# Interface chemistry of a minibinder against a DUF2281 protein

The target is a bacterial DUF2281 domain-containing protein, or possibly one domain of it. Its binding site is mostly helical, with a stretch of nonpolar side chains bordered by charged ones.

Target sequence: MSTFEQILLREVATLPESRQADVLAFIRFLKISLPDKEKIRADFKEALRDAQETAKRLNITQEDIDAEIRAVRDGKE

Starting minibinder, 70 residues: MSEEARRFLARLEFQEKWAAFIRVLERGLAESGDPGDAEAAENFRRRFEAFSRVPEDQNDFTDERARLLN

In silico complex, binder last:
Amino acid sequence: MSTFEQILLREVATLPESRQADVLAFIRFLKISLPDKEKIRADFKEALRDAQETAKRLNITQEDIDAEIRAVRDGKE
Amino acid sequence: MSEEARRFLARLEFQEKWAAFIRVLERGLAESGDPGDAEAAENFRRRFEAFSRVPEDQNDFTDERARLLN
Repeated sequence: MSTFEQILLREVATLPESRQADVLAFIRFLKISLPDKEKIRADFKEALRDAQETAKRLNITQEDIDAEIRAVRDGKE
Repeated sequence: MSEEARRFLARLEFQEKWAAFIRVLERGLAESGDPGDAEAAENFRRRFEAFSRVPEDQNDFTDERARLLN
């Protein structure tokens, strides 16, 4: 049993029984409302390609990205 | 470490790098002075924010993560 599964079961077990049924209904709703996996994957790949082409045009490098990460982690921006 | 925990940690690292990439990209586009680039920056932000809201099992970014992280 995974750590996520252990946390999930604990949260559900501490709910009144009527609310446990609500959790199941919400999960089923999420399943039917999820976007098409193939469309999401295709949209992401297209967006990534566009962003990489733009980054190349602007001379944005991996070093620039790493510097931004460090700035965010330090709280400086 | 379980496989689920490993995937969760990898997702957090990817989201951090992705957010940084988009911010650097938006800043570069804004500084270009091209009106088309300003629209492009907003479109990139909107598209990638939508991906951050989709559960990880609906977004397989493994190949894309390898490219972005390298």

The binder's first helix lies against target A51, A55, I65 and I69 and forms salt bridges with E68 and R73. Its second helix covers target I40, F44 and A47. All structures and binding effects described here are computed and have not been tested experimentally. Each design is made from, and compared with, the best one so far, called the baseline.

## The L58 edge of the site and the binder's third helix

The L29A variant's predicted engagement with the target intensifies greatly. Binder L29, in the first helix, rests against target T54 and L58, whereas alanine only grazes L58. Elsewhere, binder D37 gains target T54 and binder F44 shifts from target D50 to F44 and A47, although a salt bridge to D50 and a contact with D43 disappear. The smaller residue may let the second helix settle more favorably. L29A enters the baseline.

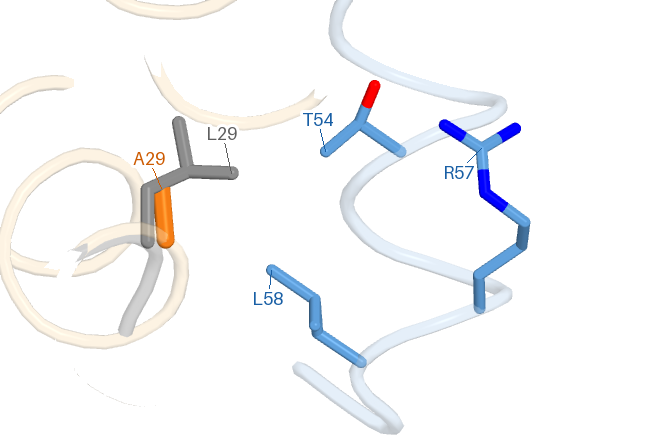
L29A beside target T54, R57 and L58, with the old side chain gray, the new one orange and target residues blue. In every panel, a dashed line is a polar contact in that particular model; the text follows the consensus of the predictions, so the two can differ.

Following P55L, the target is expected to be bound about as well as by the baseline. Neither residue at this third-helix position makes a lasting target contact, so the added nonpolar surface seems to have no partner. Proline stays.

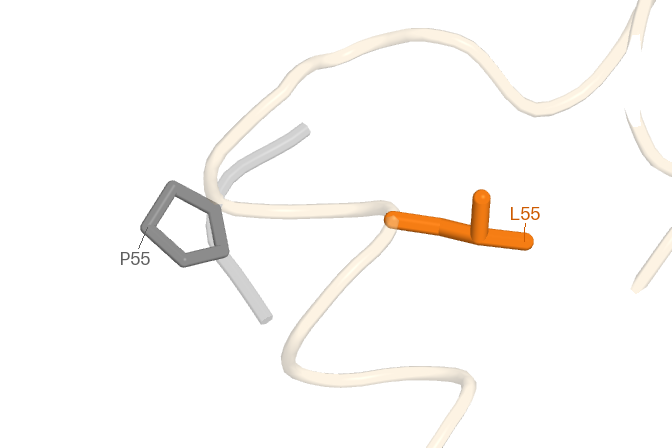
P55L, with the old binder laid onto the new pose and no target residue near enough to draw.

## Salt bridges, the central patch and the binder's tail

Together, E16V, R23I and L69Y lower predicted affinity. In the binder's first helix, V16 and I23 still touch target I69 and E68, respectively, but cannot form the salt bridges to R73 and E68. In the tail, Y69 exchanges target Q62 for A55 and I60. The lost charge pairs plausibly outweigh a new one between binder R27 and target E77, though no single mutation can be blamed. None is kept.

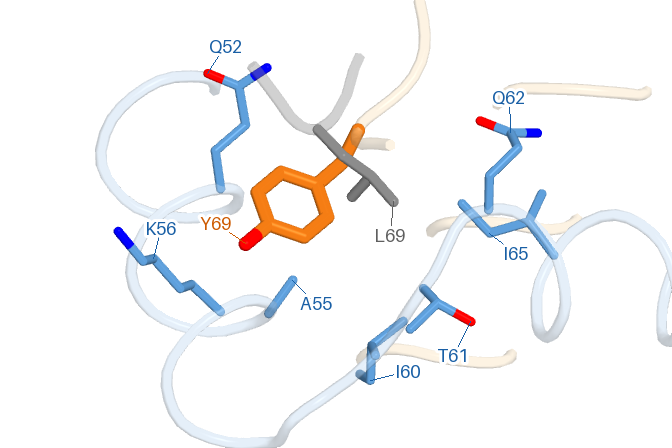
L69Y with target Q52, A55, K56, I60, T61, Q62 and I65.

With F21L, R47S and R67E, modeled engagement fades. Binder F21 reaches from the first helix to target A51, A55 and I65, while leucine retains only I65. In the second helix, S47 gives up target A47 and a salt bridge to D43, touching target F44 instead. Tail position 67 only brushes target Q52 with either charge. Lost packing and the lost bridge could both contribute, and the baseline stands.

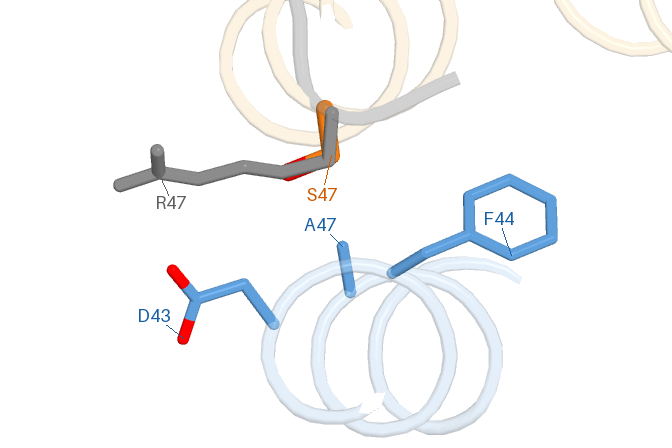
R47S with target D43, F44 and A47.

After N70S, predicted binding roughly matches the baseline. The binder's last residue has no persistent target contact as either asparagine or serine, which probably explains the indifference. N70 is retained.

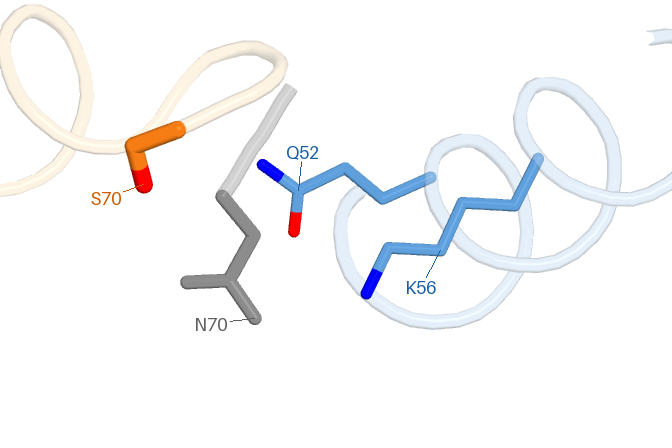
N70S with target Q52 and K56.

## The surfaces around target T54 and E68

A40F sharply lowers predicted affinity. Alanine in the binder's second helix only skims target D50 and T54, and phenylalanine presses against both, as well as A51. However, binder L25 loses target A51, T54 and A55, suggesting that the ring wins its place by displacing existing first-helix packing. The mutation is dropped.

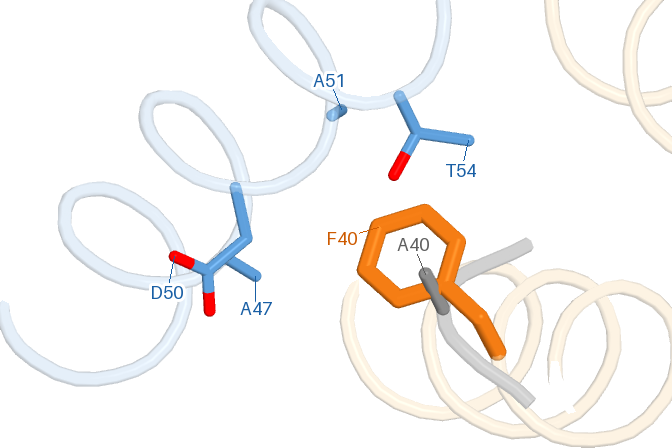
A40F with target A47, D50, A51 and T54.

The design combining W18V, R23Y and E64A is predicted to engage the target more strongly. In the first helix, V18 loses tryptophan's contact with target L48, and Y23 lies against target E68 and E77 without arginine's salt bridge. Binder loop position 64 trades a faint contact with target K45 for faint ones with F44 and L48. Binder F14 also gains target F44, while binder R27 loses its bridge to E68. These mixed changes do not clearly explain the gain. All three mutations join the baseline.

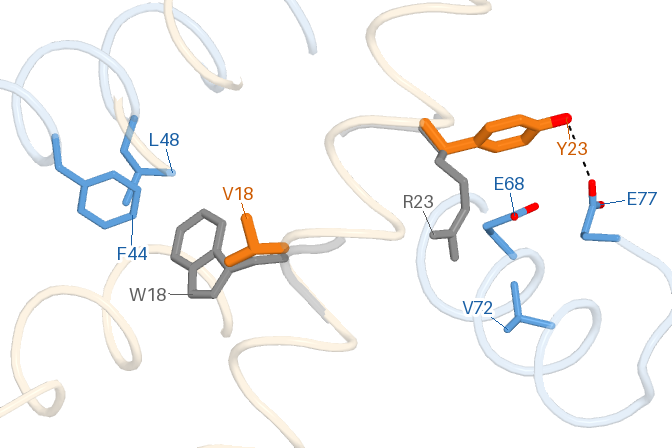
R23Y and W18V with target F44, L48, E68, V72 and E77.

Following D37L, binding is expected to stay about level. Leucine at this second-helix position preserves contact with target T54 and L58 but forfeits the salt bridge to R57. That bridge may contribute little, or nonpolar contact may compensate for it. D37 stays.

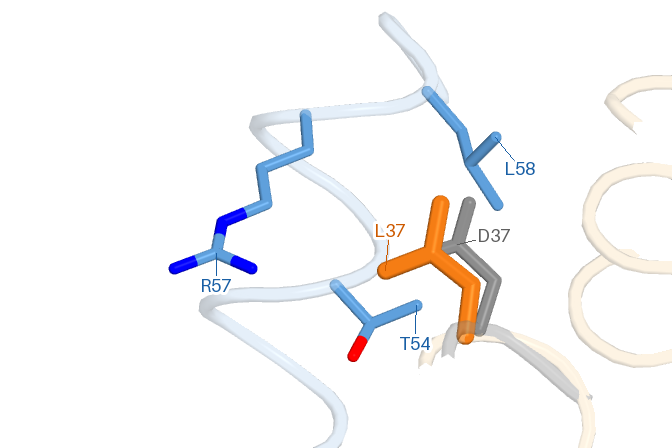
D37L with target T54, R57 and L58.

A40H leaves predicted affinity essentially unchanged. Where the binder's alanine hardly reaches target T54, histidine forms a hydrogen bond to it and leans on D50. Unlike phenylalanine, it leaves the contacts of binder L25 intact. A smaller, polar ring may suit this polar edge better than a phenyl ring, although the two are tested on different baselines. Alanine is retained.

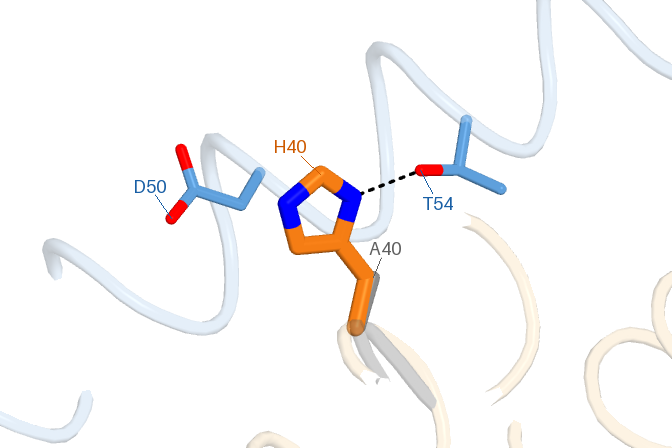
A40H with target D50 and T54.

## The middle of the binder's first helix

The F21V variant's modeled engagement weakens. Phenylalanine spans target A51, Q52, A55 and I65, but valine reaches only I65, and binder V24 loses target D64. The design containing F21L shows the same pattern, which suggests that this patch needs the reach of the aromatic ring as well as its hydrophobicity. F21 stays.

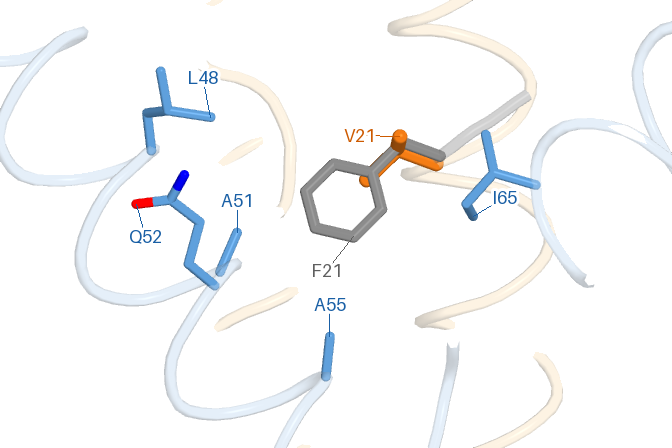
F21V with target L48, A51, Q52, A55 and I65.

Following Y23R, the target is predicted to be bound better than by the baseline. Arginine gives up tyrosine's contact with target E77 but restores the salt bridge to E68. Binder R27 regains its own bridge to E68, and binder F61 meets target F44 and K45. Positive charge thus appears to suit this acidic spot, and the earlier three-mutation gain presumably comes from W18V, E64A or both. The reversion is carried forward.

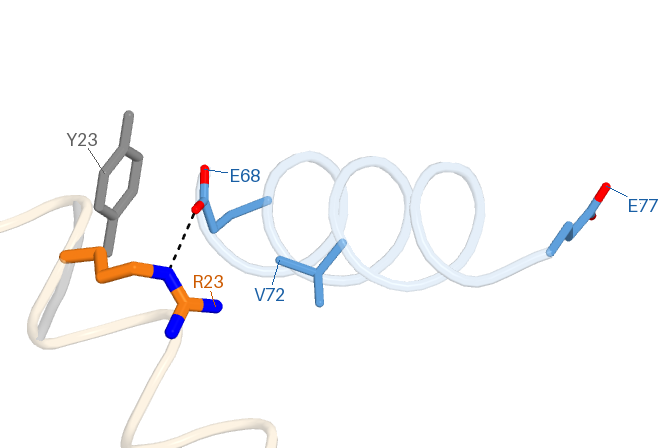
Y23R with target E68, V72 and E77.

## The binder's loops and the patch around target I40

In combination, D34H, F51P and L69F greatly lower predicted affinity. Binder loop position 34 stays clear of the target. P51 loses the phenylalanine contacts with target I40, R41 and F44, and proline, lacking a backbone amide hydrogen, may also disturb the second helix. In this baseline, binder L69 nestles among target Q52, A55, I60, T61, Q62 and I65, with a backbone hydrogen bond to Q62. F69 touches only Q62 and I65 and loses that bond. Either disruption could be costly, and the set is discarded.

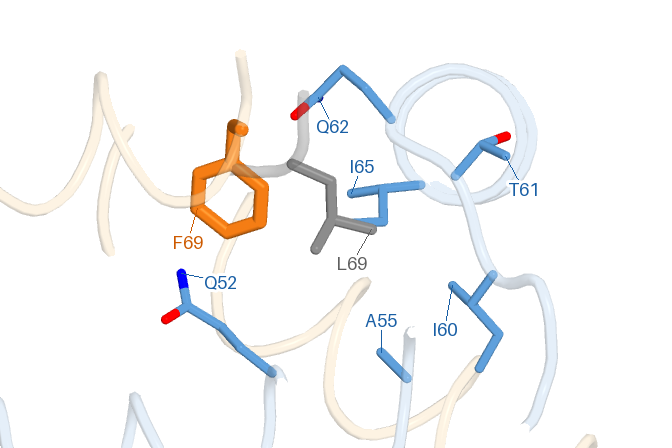
L69F with target Q52, A55, I60, T61, Q62 and I65.

The D34N variant's computed engagement remains steady. Neither side chain holds a target contact from this binder loop, so its charge seems unimportant. This points tentatively to positions 51 and 69 as the source of the preceding loss. The baseline is unchanged.

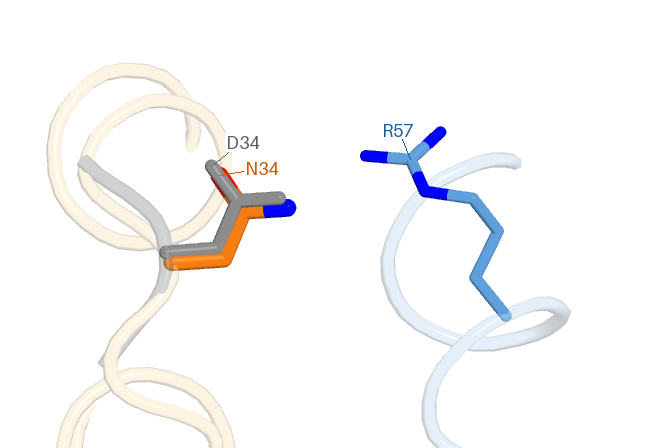
D34N with target R57.

After F51M, the target is expected to be bound less well. Methionine keeps target I40 and F44 but misses R41, while binder F61 loses target F44 and K45, and binder F21 loses Q52. A flexible chain may support the surrounding packing less effectively than a broad, rigid ring. F51 is retained.

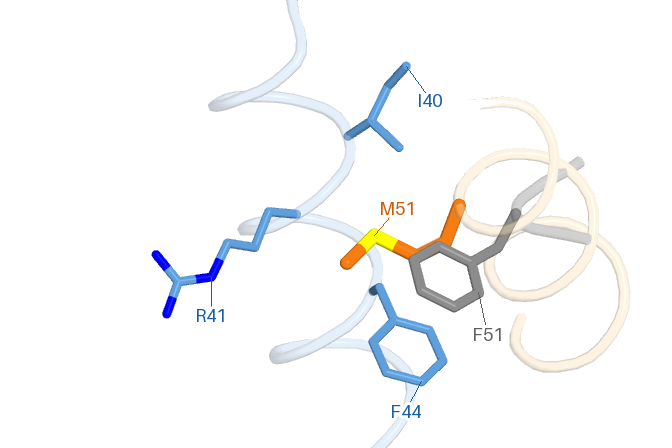
F51M with target I40, R41 and F44.

## Nonpolar contacts around target I69 and A47

A20I lowers predicted affinity. Alanine in the binder's first helix fits against target E68 and I69, and isoleucine additionally reaches V72. Yet binder E16, F21 and V24 lose target I69, Q52 and D64, respectively. The branched side chain probably wedges apart closely fitting helices, and it is not kept.

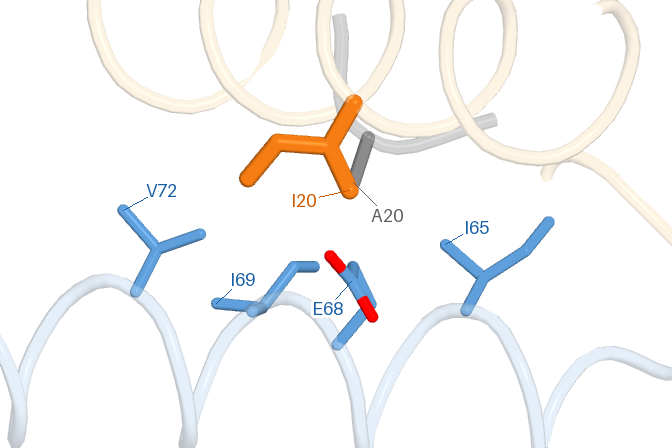
A20I with target I65, E68, I69 and V72.

With the binder mutation F44L, modeled engagement holds steady. From the second helix, leucine meets the same target residues as phenylalanine: F44, A47, L48 and A51. Aromaticity appears dispensable here, but the baseline stays as it is.

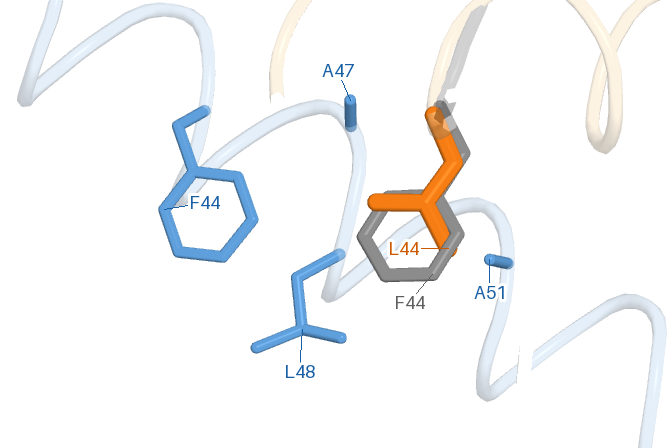
Binder F44L with target F44, A47, L48 and A51.

Following F44I, the target is again predicted to be bound about as well as by the baseline. Isoleucine covers the same patch, although binder F61 loses target F44. The position seems to accept sizable nonpolar side chains of different shapes, and phenylalanine remains.

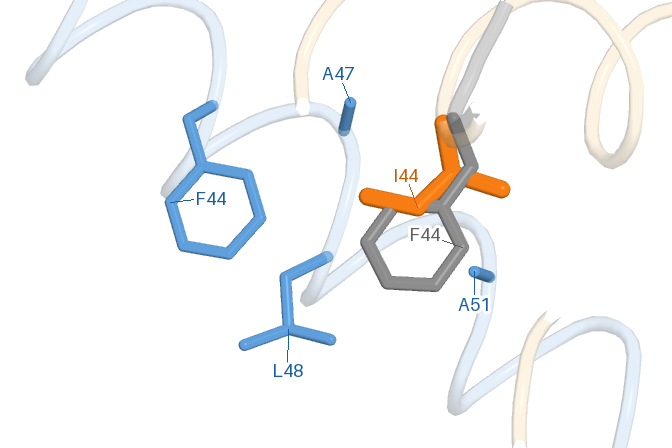
Binder F44I with target F44, A47, L48 and A51.

## The interface as a whole

The best design carries W18V, L29A and E64A, with its original R23 restored, and is predicted to bind far better than the start, through a confidently modeled interface.

Final sequence: MSEEARRFLARLEFQEKVAAFIRVLERGAAESGDPGDAEAAENFRRRFEAFSRVPEDQNDFTDARARLLN

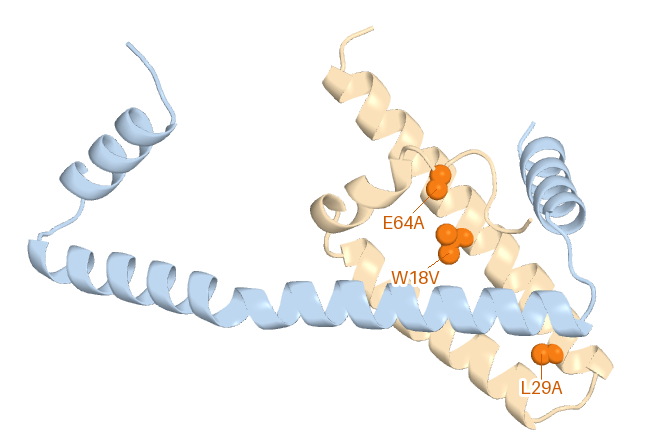
The final complex, with the target pale blue, the binder pale orange and side chains that differ from the start as orange spheres.

The predictions favor a binder with aromatic rings at position 21, across target A51, A55 and I65, and at position 51, against target I40, R41 and F44. Binder position 44 can be phenylalanine, leucine or isoleucine. Binder L25 and L69 extend the nonpolar surface, and the tail's backbone forms hydrogen bonds to target Q52 and Q62.

At the margins, the models favor arginine at binder position 23, joining R27 against target E68. Binder E16, R47, D57 and D60 supply further complementary charges, though none is tested alone, while the bridge from binder D37 appears replaceable. Alanine is favored over the larger residues tried at binder positions 20 and 29, and V18 and A64 are supported only as a pair. The changes to avoid are shrinking binder F21, replacing F51 with methionine or proline, and placing isoleucine at 20 or phenylalanine at 40, where new local contacts come at the expense of neighboring ones.